Side-chain changes in a minibinder against DNA polymerase III subunit chi

The target was the chi subunit of DNA polymerase III from Pseudomonadota, an accessory component of the enzyme that replicates the bacterial chromosome. The site consisted largely of loops, bordered by helical residues, and presented aromatic, aliphatic and polar side chains to a helical binder of 68 residues. All structures were computed, and every statement about binding was a prediction drawn from a modeled interface rather than a measurement.

Target sequence: MGDVYFYHLTRSPLEVTLPMLVERSLRAGWHVAIRARDRERLGWLDEKLWLGPDDGFLAHGIAGGPHDALQPVLLTTGQERANDAQCLMAVDGAAVNASECADLARVCILFDGNDAAAVDRARGQWKELTDAGAGAQYWSEEGGGWRKKAEKQPG

Starting binder sequence: MLSEKERKEIIEKIIDKIKEGVSPELLTAPILALIYESLERYLKLVEPDEERIEKLAEKFIDYTKSVN

Predicted structure:
């Protein structure tokens, strides 16, 4: 039973925070799957991952290409992990199954903390996953740094 | 904005640097194809300086070792 990490995004937007988490995951030796709800959002993320900070570079691909199994970072709207990702990063309220929290090394849910509907969706995801037994951590960027604001133990 | 020729020259430079950092048998055809495709997409958006070129090579050296 693995922990799911909820990132309440305010000061640092998705296009800043997501590449940072991806880079940390790659340094930990994990492949990453990024899950979004629609293809237009994948195109936006694809460009942002290429254009990230000047000192950053994140090799990645959108699922369905010829190199899926070798991609360190794979963007998808589906539930597949063709690159055998150990880390799942769900954005924009993309669905996360409780079994994924149990099976993967890391699950992250990133949501816009300035969007009340996004916060409500994240609260629903928190309840659903923790009711199913997943441990969870809630992180927000207040006072200029990332701080853990809540934690639920697995079980 | 880099031309197709300029992107190819930069990619080959980066691949040469990668070859200096890993054993030749680790750079299999699928791995080289992934590296080339990734760099081609990246270089359509970014014109790297020499420091960035070195960092790109280091990242792909690390990647190549990690998948083997």
């Amino acid at each position: 039973m693995g922990d799911v990490y909820f990132y309440h995004l305010t000061r640092s937007p998705l296009e800043v925070t997501l590449p940072m988490l991806v880079e940390r995951s790659l340094r930990a030796g994990w492949h990453v799957a990024i899950r979004a709800r629609d293809r237009e959002r994948l195109g936006w993320l694809d460009e942002k991952l290429w254009l990230g900070p000047d000192d950053g570079f994140l090799a990645h691909g959108i699922a369905g290409g010829p190199h899926d199994a070798l991609q360190p970072v794979l963007l998808t709207t589906g539930q597949e992990r063709a690159n055998d990702a150990q880390c799942l990063m769900a954005v924009d309220g993309a669905a996360v199954n409780a079994s994924e929290c149990a099976d993967l090394a890391r699950v992250c849910i990133l949501f816009d903390g300035n969007d009340a509907a996004a916060v409500d969706r994240a609260r629903g995801q928190w309840k659903e996953l923790t009711d199913a037994g997943a441990g969870a951590q809630y992180w927000s960027e207040e006072g200029g740094g990332w701080r853990k604001k809540a934690e639920k133990q697995p079980g | 904005m880099l031309s197709e020729k300029e992107r190819k020259e930069i990619i080959e430079k980066i691949i040469d640097k990668i070859k200096e950092g890993v054993s030749p048998e680790l750079l299999t055809a699928p791995i080289l194809a992934l590296i080339y495709e990734s760099l081609e997409r990246y270089l359509k958006l970014v014109e790297p300086d020499e420091e960035r070129i070195e960092k790109l090579a280091e990242k792909f050296i690390d990647y190549t070792k990690s998948v083997n």

In the starting model, the binder's second and third helices lay across a surface running from target Trp50 and Phe57 to target His67, Leu70, Gln71 and Pro72. Each mutant was made from, and compared with, the best design up to that point, termed the current lead.

1. The first mutant carried lysine in place of binder Arg52, a third-helix residue that lay against target Asp54 and hydrogen-bonded to its backbone. The predicted effect on binding, judged against the starting design, was neutral. Lysine only grazed target Phe57, suggesting that the lost hydrogen bond had contributed little. The change was not kept.

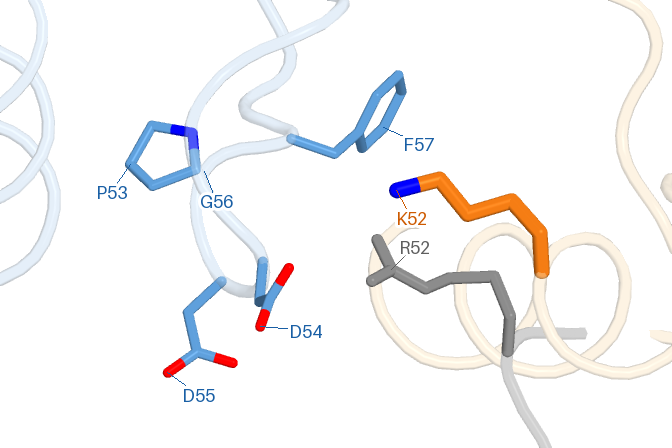
Lysine (orange) in place of binder Arg52 (gray), with the target loop from Pro53 to Phe57 in blue. Dashes in these pictures mark polar contacts in a single prediction; the discussion ignores those that don't recur across predictions.

2. Phenylalanine was put in place of binder Tyr42, which rested against target Trp50 and Phe57 from the second helix. Predicted binding moved in neither direction, and tyrosine stayed. The new ring kept both partners, although binder Arg52 no longer lay against target Asp54. The hydroxyl group therefore appeared dispensable.

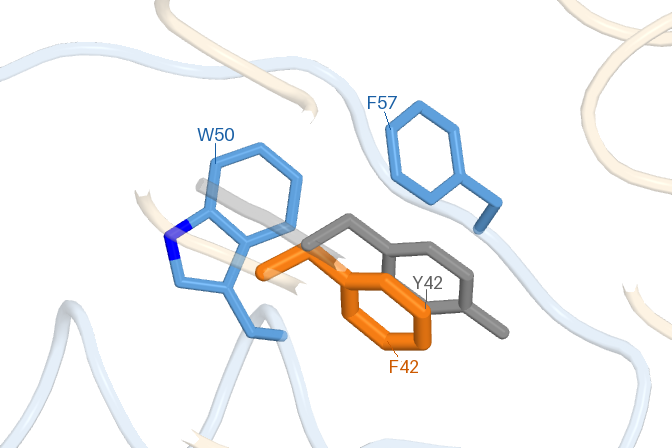
Phenylalanine in place of binder Tyr42, beside target Trp50 and Phe57.

3. Tryptophan was introduced in place of binder Tyr63, a third-helix residue that touched target Pro72 and hydrogen-bonded to the backbone of target Leu70. The computed comparison with the current lead was a tie, and the change was set aside. Tryptophan retained Pro72 but not the hydrogen bond. Elsewhere, target His67 gained contact with binder Pro30 and lost its hydrogen bond to binder Glu37, while binder Arg52 lost its packing against target Asp54. These gains and losses may have balanced.

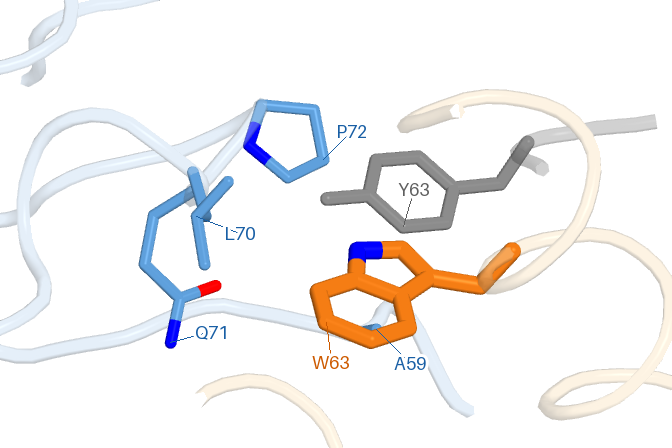
Tryptophan in place of binder Tyr63, with target Ala59, Leu70, Gln71 and Pro72.

4. This mutant had leucine in place of binder Ile31, which only brushed target Leu70 from the second helix. It was modeled as equivalent to the current lead and was not adopted. Leucine made no lasting target contact, and binder Arg52 again lost its packing against target Asp54. Exchanging similar side chains at the rim probably altered little of importance.

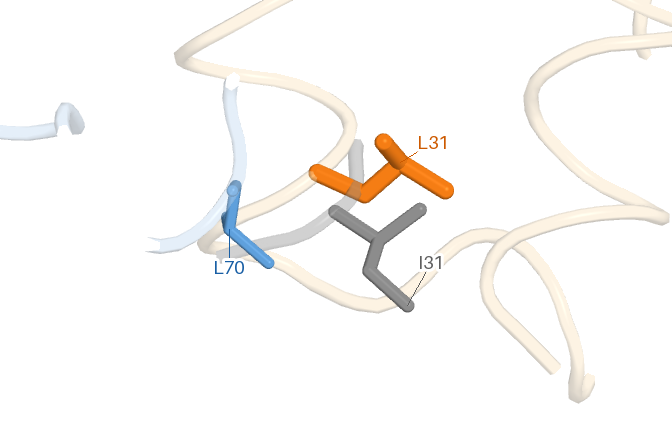
Leucine in place of binder Ile31, near target Leu70.

5. Isoleucine was tried in place of binder Tyr63, removing the side chain that met target Pro72 and the Leu70 backbone. The binder was predicted to hold the target about as tightly as before, and tyrosine remained. The mutant could not be placed reliably on the target, however, so the apparent tolerance of a smaller residue was uncertain.

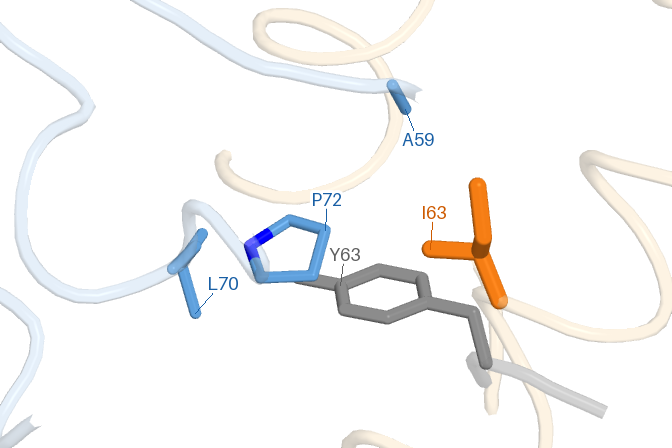
Isoleucine in place of binder Tyr63, with target Ala59, Leu70 and Pro72.

6. Lysine was put in place of binder Leu34, a second-helix residue nestled against target His67, Leu70 and Gln71. With this change, affinity was expected to decrease, and leucine was retained. No dependable bound arrangement emerged. A plausible reason was the cost of drawing a charged group out of water into a sheltered position.

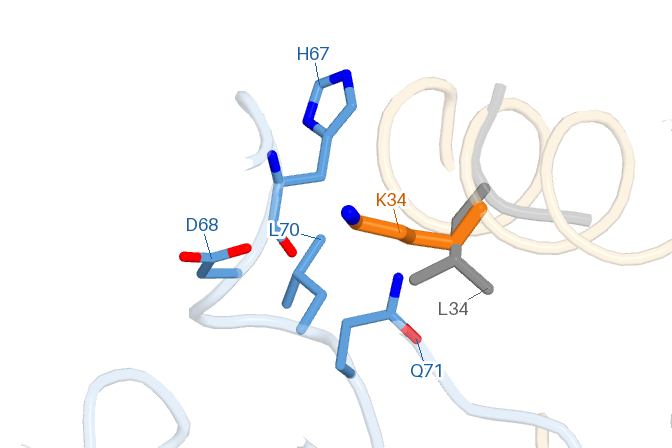
Lysine in place of binder Leu34, with target His67, Asp68, Leu70 and Gln71.

7. Near the end of the third helix, leucine stood in place of binder Val67, which had no persistent contact with the target. Judged against the current lead, the computed effect was neutral, and the change was not carried forward. This fitted a peripheral position, although the mutant complex was too uncertain to show what leucine touched.

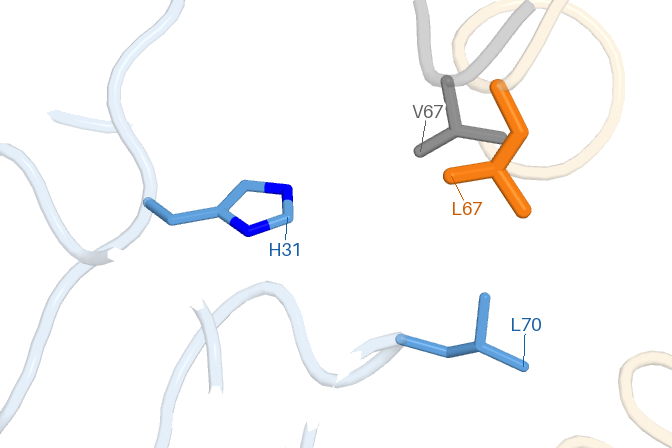
Leucine in place of binder Val67, with target His31 and Leu70.

8. Valine was introduced in place of binder Pro30, a second-helix residue in glancing contact with target His67 and Leu70. Predicted binding moved downward, so proline stayed. The model gave no trustworthy placement, and the slight original contacts did not explain the loss. Proline may have supported a local backbone shape that suited the site.

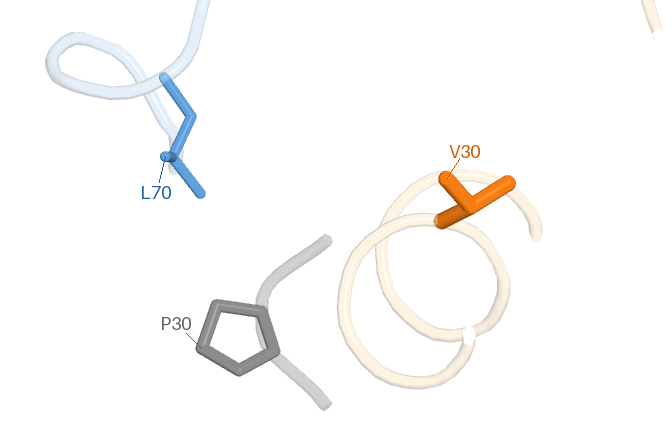
Valine in place of binder Pro30, overlaid on the earlier design's pose near target Leu70.

9. Phenylalanine was put in place of binder Leu34, whose neighbors were target His67, Leu70 and Gln71. The predicted advantage went to the mutant by a wide margin, and it became the current lead. Phe34 preserved those contacts and also reached target Pro72, while binder Glu37 now packed against target His67. The broad, flat ring probably filled this part of the surface more completely than leucine had.

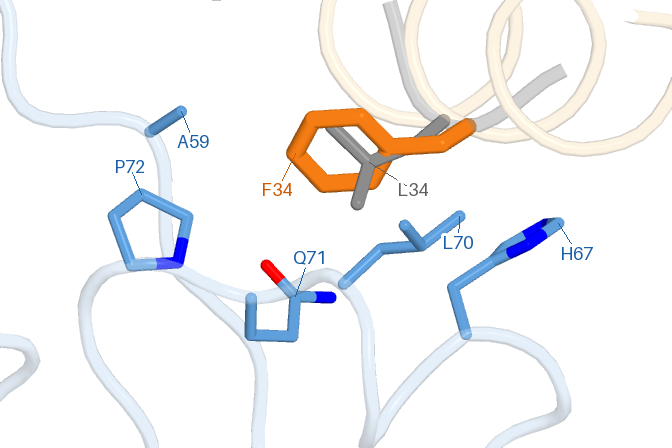
Phenylalanine in place of binder Leu34, with target Ala59, His67, Leu70, Gln71 and Pro72.

10. With Phe34 present, phenylalanine was tried in place of binder Pro30, which skimmed target His67 and Leu70. The mutant was computed to be far worse than the current lead and was discarded. The binder sat differently on the target, with Phe30 against target Trp50, Phe57, Leu58 and Ala59. These contacts thus belonged to a rearranged interface and did not simply add to the old one. As with valine, removing proline may have disturbed the original fit.

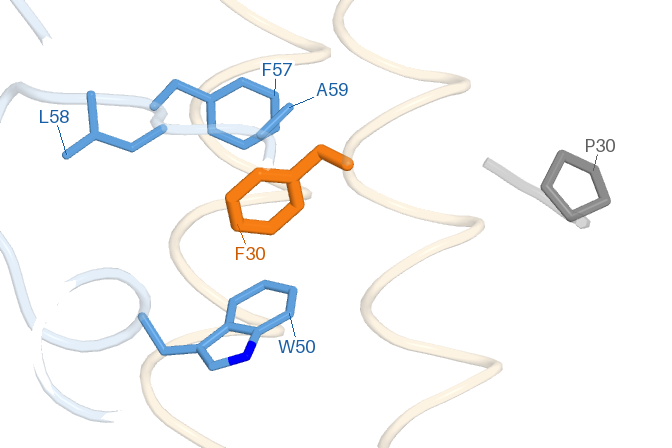
Phenylalanine in place of binder Pro30, with the earlier binder overlaid on the new pose beside target Trp50, Phe57, Leu58 and Ala59.

11. This mutant carried isoleucine in place of binder Phe34, the ring that spanned target His67, Leu70, Gln71 and Pro72. It was predicted to hold the target much less tightly, and phenylalanine was kept. Its position on the target was poorly defined, but a shorter side chain branching close to the backbone presumably could not cover the same surface.

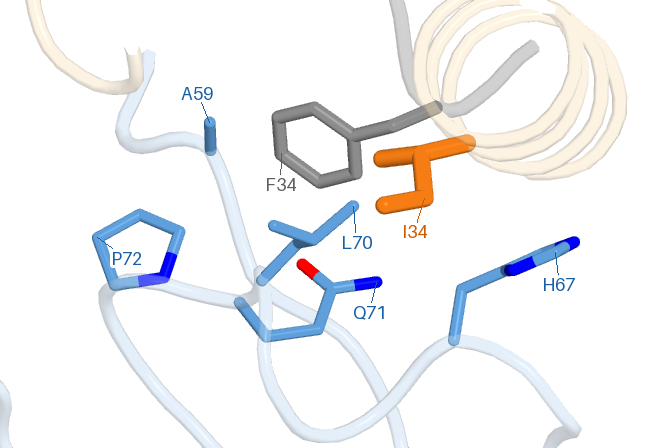
Isoleucine in place of binder Phe34, with target Ala59, His67, Leu70, Gln71 and Pro72.

12. Isoleucine was put in place of binder Leu56, which leaned on target Phe57 from the third helix. Affinity was expected to increase, and the mutant, bearing both Phe34 and Ile56, became the current lead. Isoleucine still touched Phe57, and binder Leu39 now joined it from the second helix. Moving the branch point may have let the helices close more snugly around the target's ring.

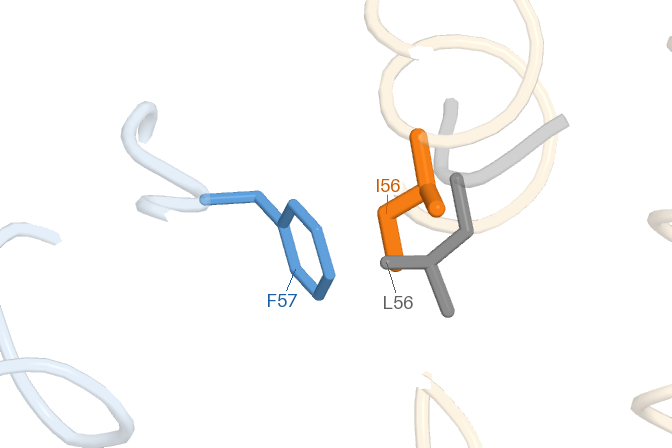
Isoleucine in place of binder Leu56, beside target Phe57.

13. Asparagine was introduced in place of binder Ile35, a second-helix residue without sustained target contact. The predicted effect, relative to the current lead, was a large reduction in binding, and the change was dropped. No reliable complex was obtained, and direct contacts offered no explanation. Ile35 may have supported the binder's own fold, a role ill suited to a polar residue with a weak tendency to form helices.

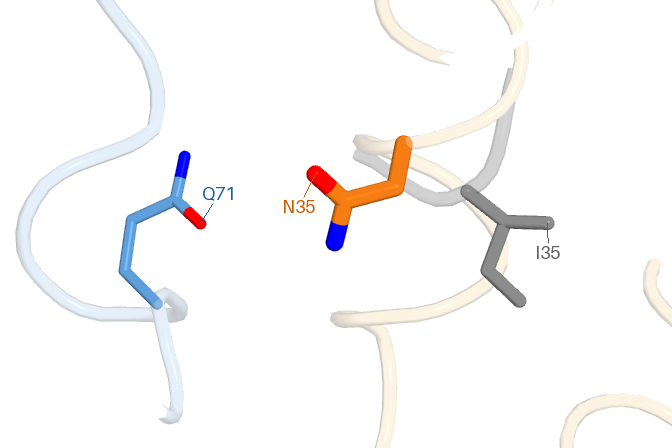
Asparagine in place of binder Ile35, overlaid on the earlier design's pose near target Gln71.

14. Methionine was tried in place of binder Phe34, which contacted target His67, Leu70, Gln71 and Pro72. Modeled binding moved sharply downward, and the current lead stood. Methionine touched His67, Leu70 and Gln71 but, like the original leucine, missed Pro72. Hydrophobicity alone seemed insufficient here, and the breadth and rigidity of the ring probably mattered.

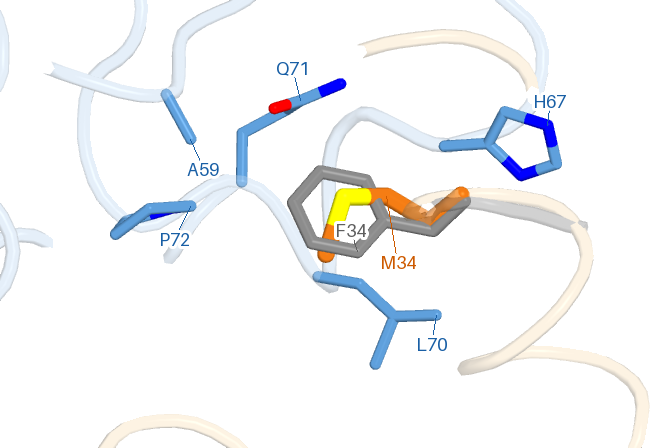
Methionine in place of binder Phe34, with target Ala59, His67, Leu70, Gln71 and Pro72.

15. Phenylalanine was put in place of binder Ile56, which pressed against target Phe57. The predicted advantage lay with the current lead, which kept its isoleucine. The new ring only grazed target Phe57 and Leu58, and binder Leu39 lost its contact with Phe57. An aromatic side chain was probably too bulky for this closely fitted cluster.

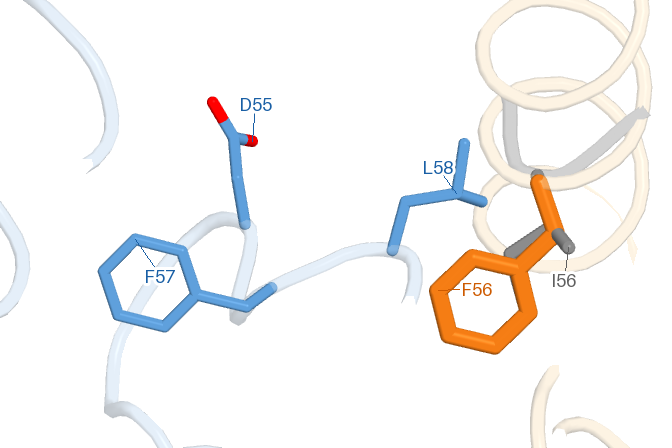
Phenylalanine in place of binder Ile56, with target Asp55, Phe57 and Leu58.

16. This mutant had arginine in place of binder Ile31, which lay just within reach of target Leu70. It was computed to be equivalent to the current lead and was not retained. Arginine made fuller contact with Leu70, but binder Lys59 now lay near target Arg27, another positive residue. Repulsion may have offset the added packing, or position 31 may simply have mattered little, as the leucine mutant suggested.

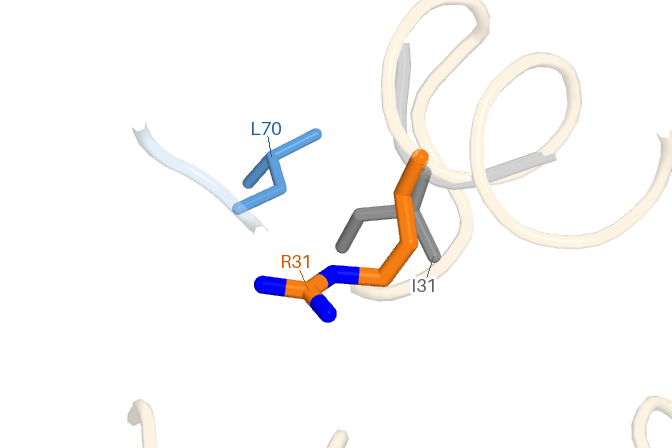
Arginine in place of binder Ile31, near target Leu70.

17. Leucine was introduced in place of binder Tyr42, whose ring met target Trp50 and Phe57. The binder was predicted to grip the target far more weakly, so tyrosine stayed. Leucine still reached both residues, but the contact between binder Leu39 and target Phe57 disappeared. Since phenylalanine had been tolerated earlier, an aromatic ring seemed necessary to fit against these target rings and support the neighboring packing.

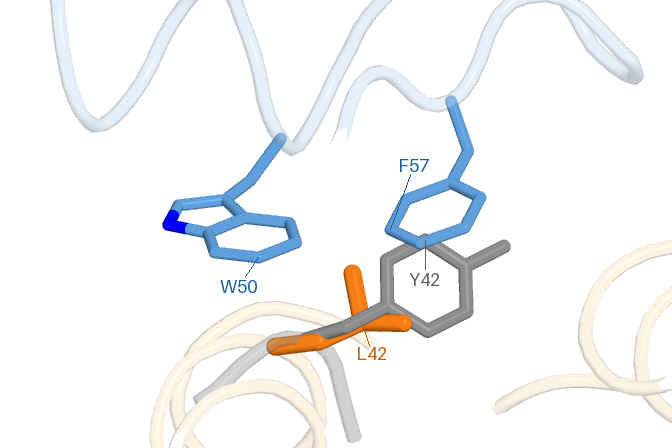
Leucine in place of binder Tyr42, beside target Trp50 and Phe57.

18. Isoleucine was put in place of binder Lys59 on the third helix. In the current lead, this lysine formed a salt bridge with target Glu23, lay along target Phe57 and hydrogen-bonded to the Phe57 backbone. With the change, affinity was expected to rise, and the mutant became the current lead. Isoleucine kept only the packing against Phe57. Exposed polar interactions compete with water and often yield little net benefit, so a less flexible, nonpolar neighbor for the ring was plausibly worth more.

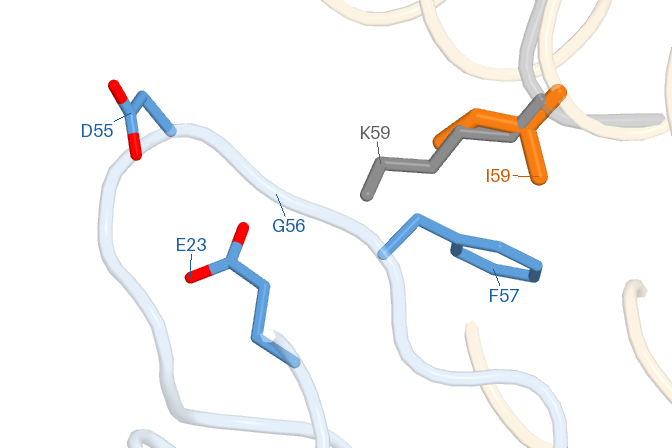
Isoleucine in place of binder Lys59, with target Glu23, Asp55, Gly56 and Phe57.

19. Lysine was tried in place of binder Tyr42, which still rested on target Trp50 and Phe57. Judged against the current lead, the predicted effect was a large reduction in binding, and the change was rejected. The model did not settle on a credible bound arrangement. Loss of the ring, as with leucine, probably combined with the cost of placing a charge against a nonpolar patch.

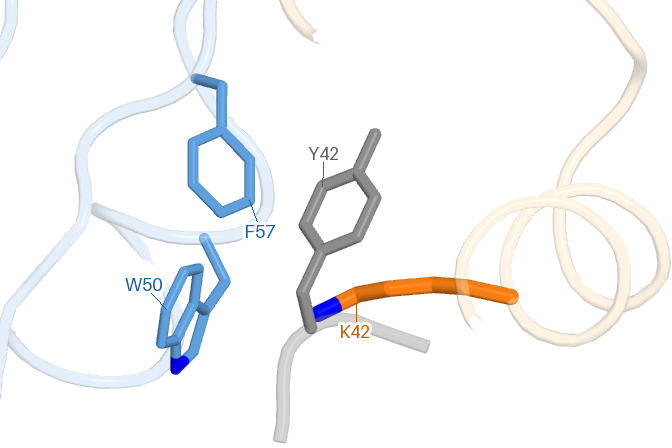
Lysine in place of binder Tyr42, overlaid on the earlier design's pose beside target Trp50 and Phe57.

The best design overall was mutant 18, which combined phenylalanine in place of Leu34, isoleucine in place of Leu56 and isoleucine in place of Lys59. It was predicted to bind far better than the starting design, and its interface was modeled with confidence.

Final binder sequence: MLSEKERKEIIEKIIDKIKEGVSPELLTAPILAFIYESLERYLKLVEPDEERIEKIAEIFIDYTKSVN

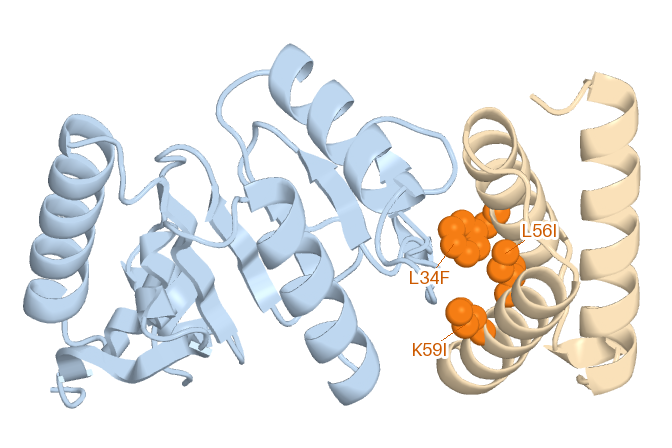
The whole final complex, with the target in pale blue, the binder in pale orange and the side chains that differ from the start as orange spheres.

Taken together, the predictions favored close nonpolar packing on two patches of the target. At the patch formed by target His67, Leu70, Gln71 and Pro72, they preferred phenylalanine at binder position 34 over leucine, isoleucine, methionine or lysine. At target Trp50 and Phe57, they favored an aromatic ring at binder position 42, either tyrosine or phenylalanine, and isoleucine at positions 56 and 59, which gathered around Phe57 together with binder Leu39 and Phe60. Binder Arg41 and Leu45 also covered target Trp50, and binder Glu37 hydrogen-bonded to target His67, although these residues, like Leu39 and Phe60, were never varied.

The predictions were less sensitive to the changes tried at binder positions 31, 52, 63 and 67, including those that removed hydrogen bonds to the target backbone, though some of those models were uncertain. They disfavored a charged or nonaromatic side chain at positions 34 and 42, a bulky ring at position 56, and the replacements tried for Pro30 and Ile35, which appeared worth preserving despite having little or no contact with the target.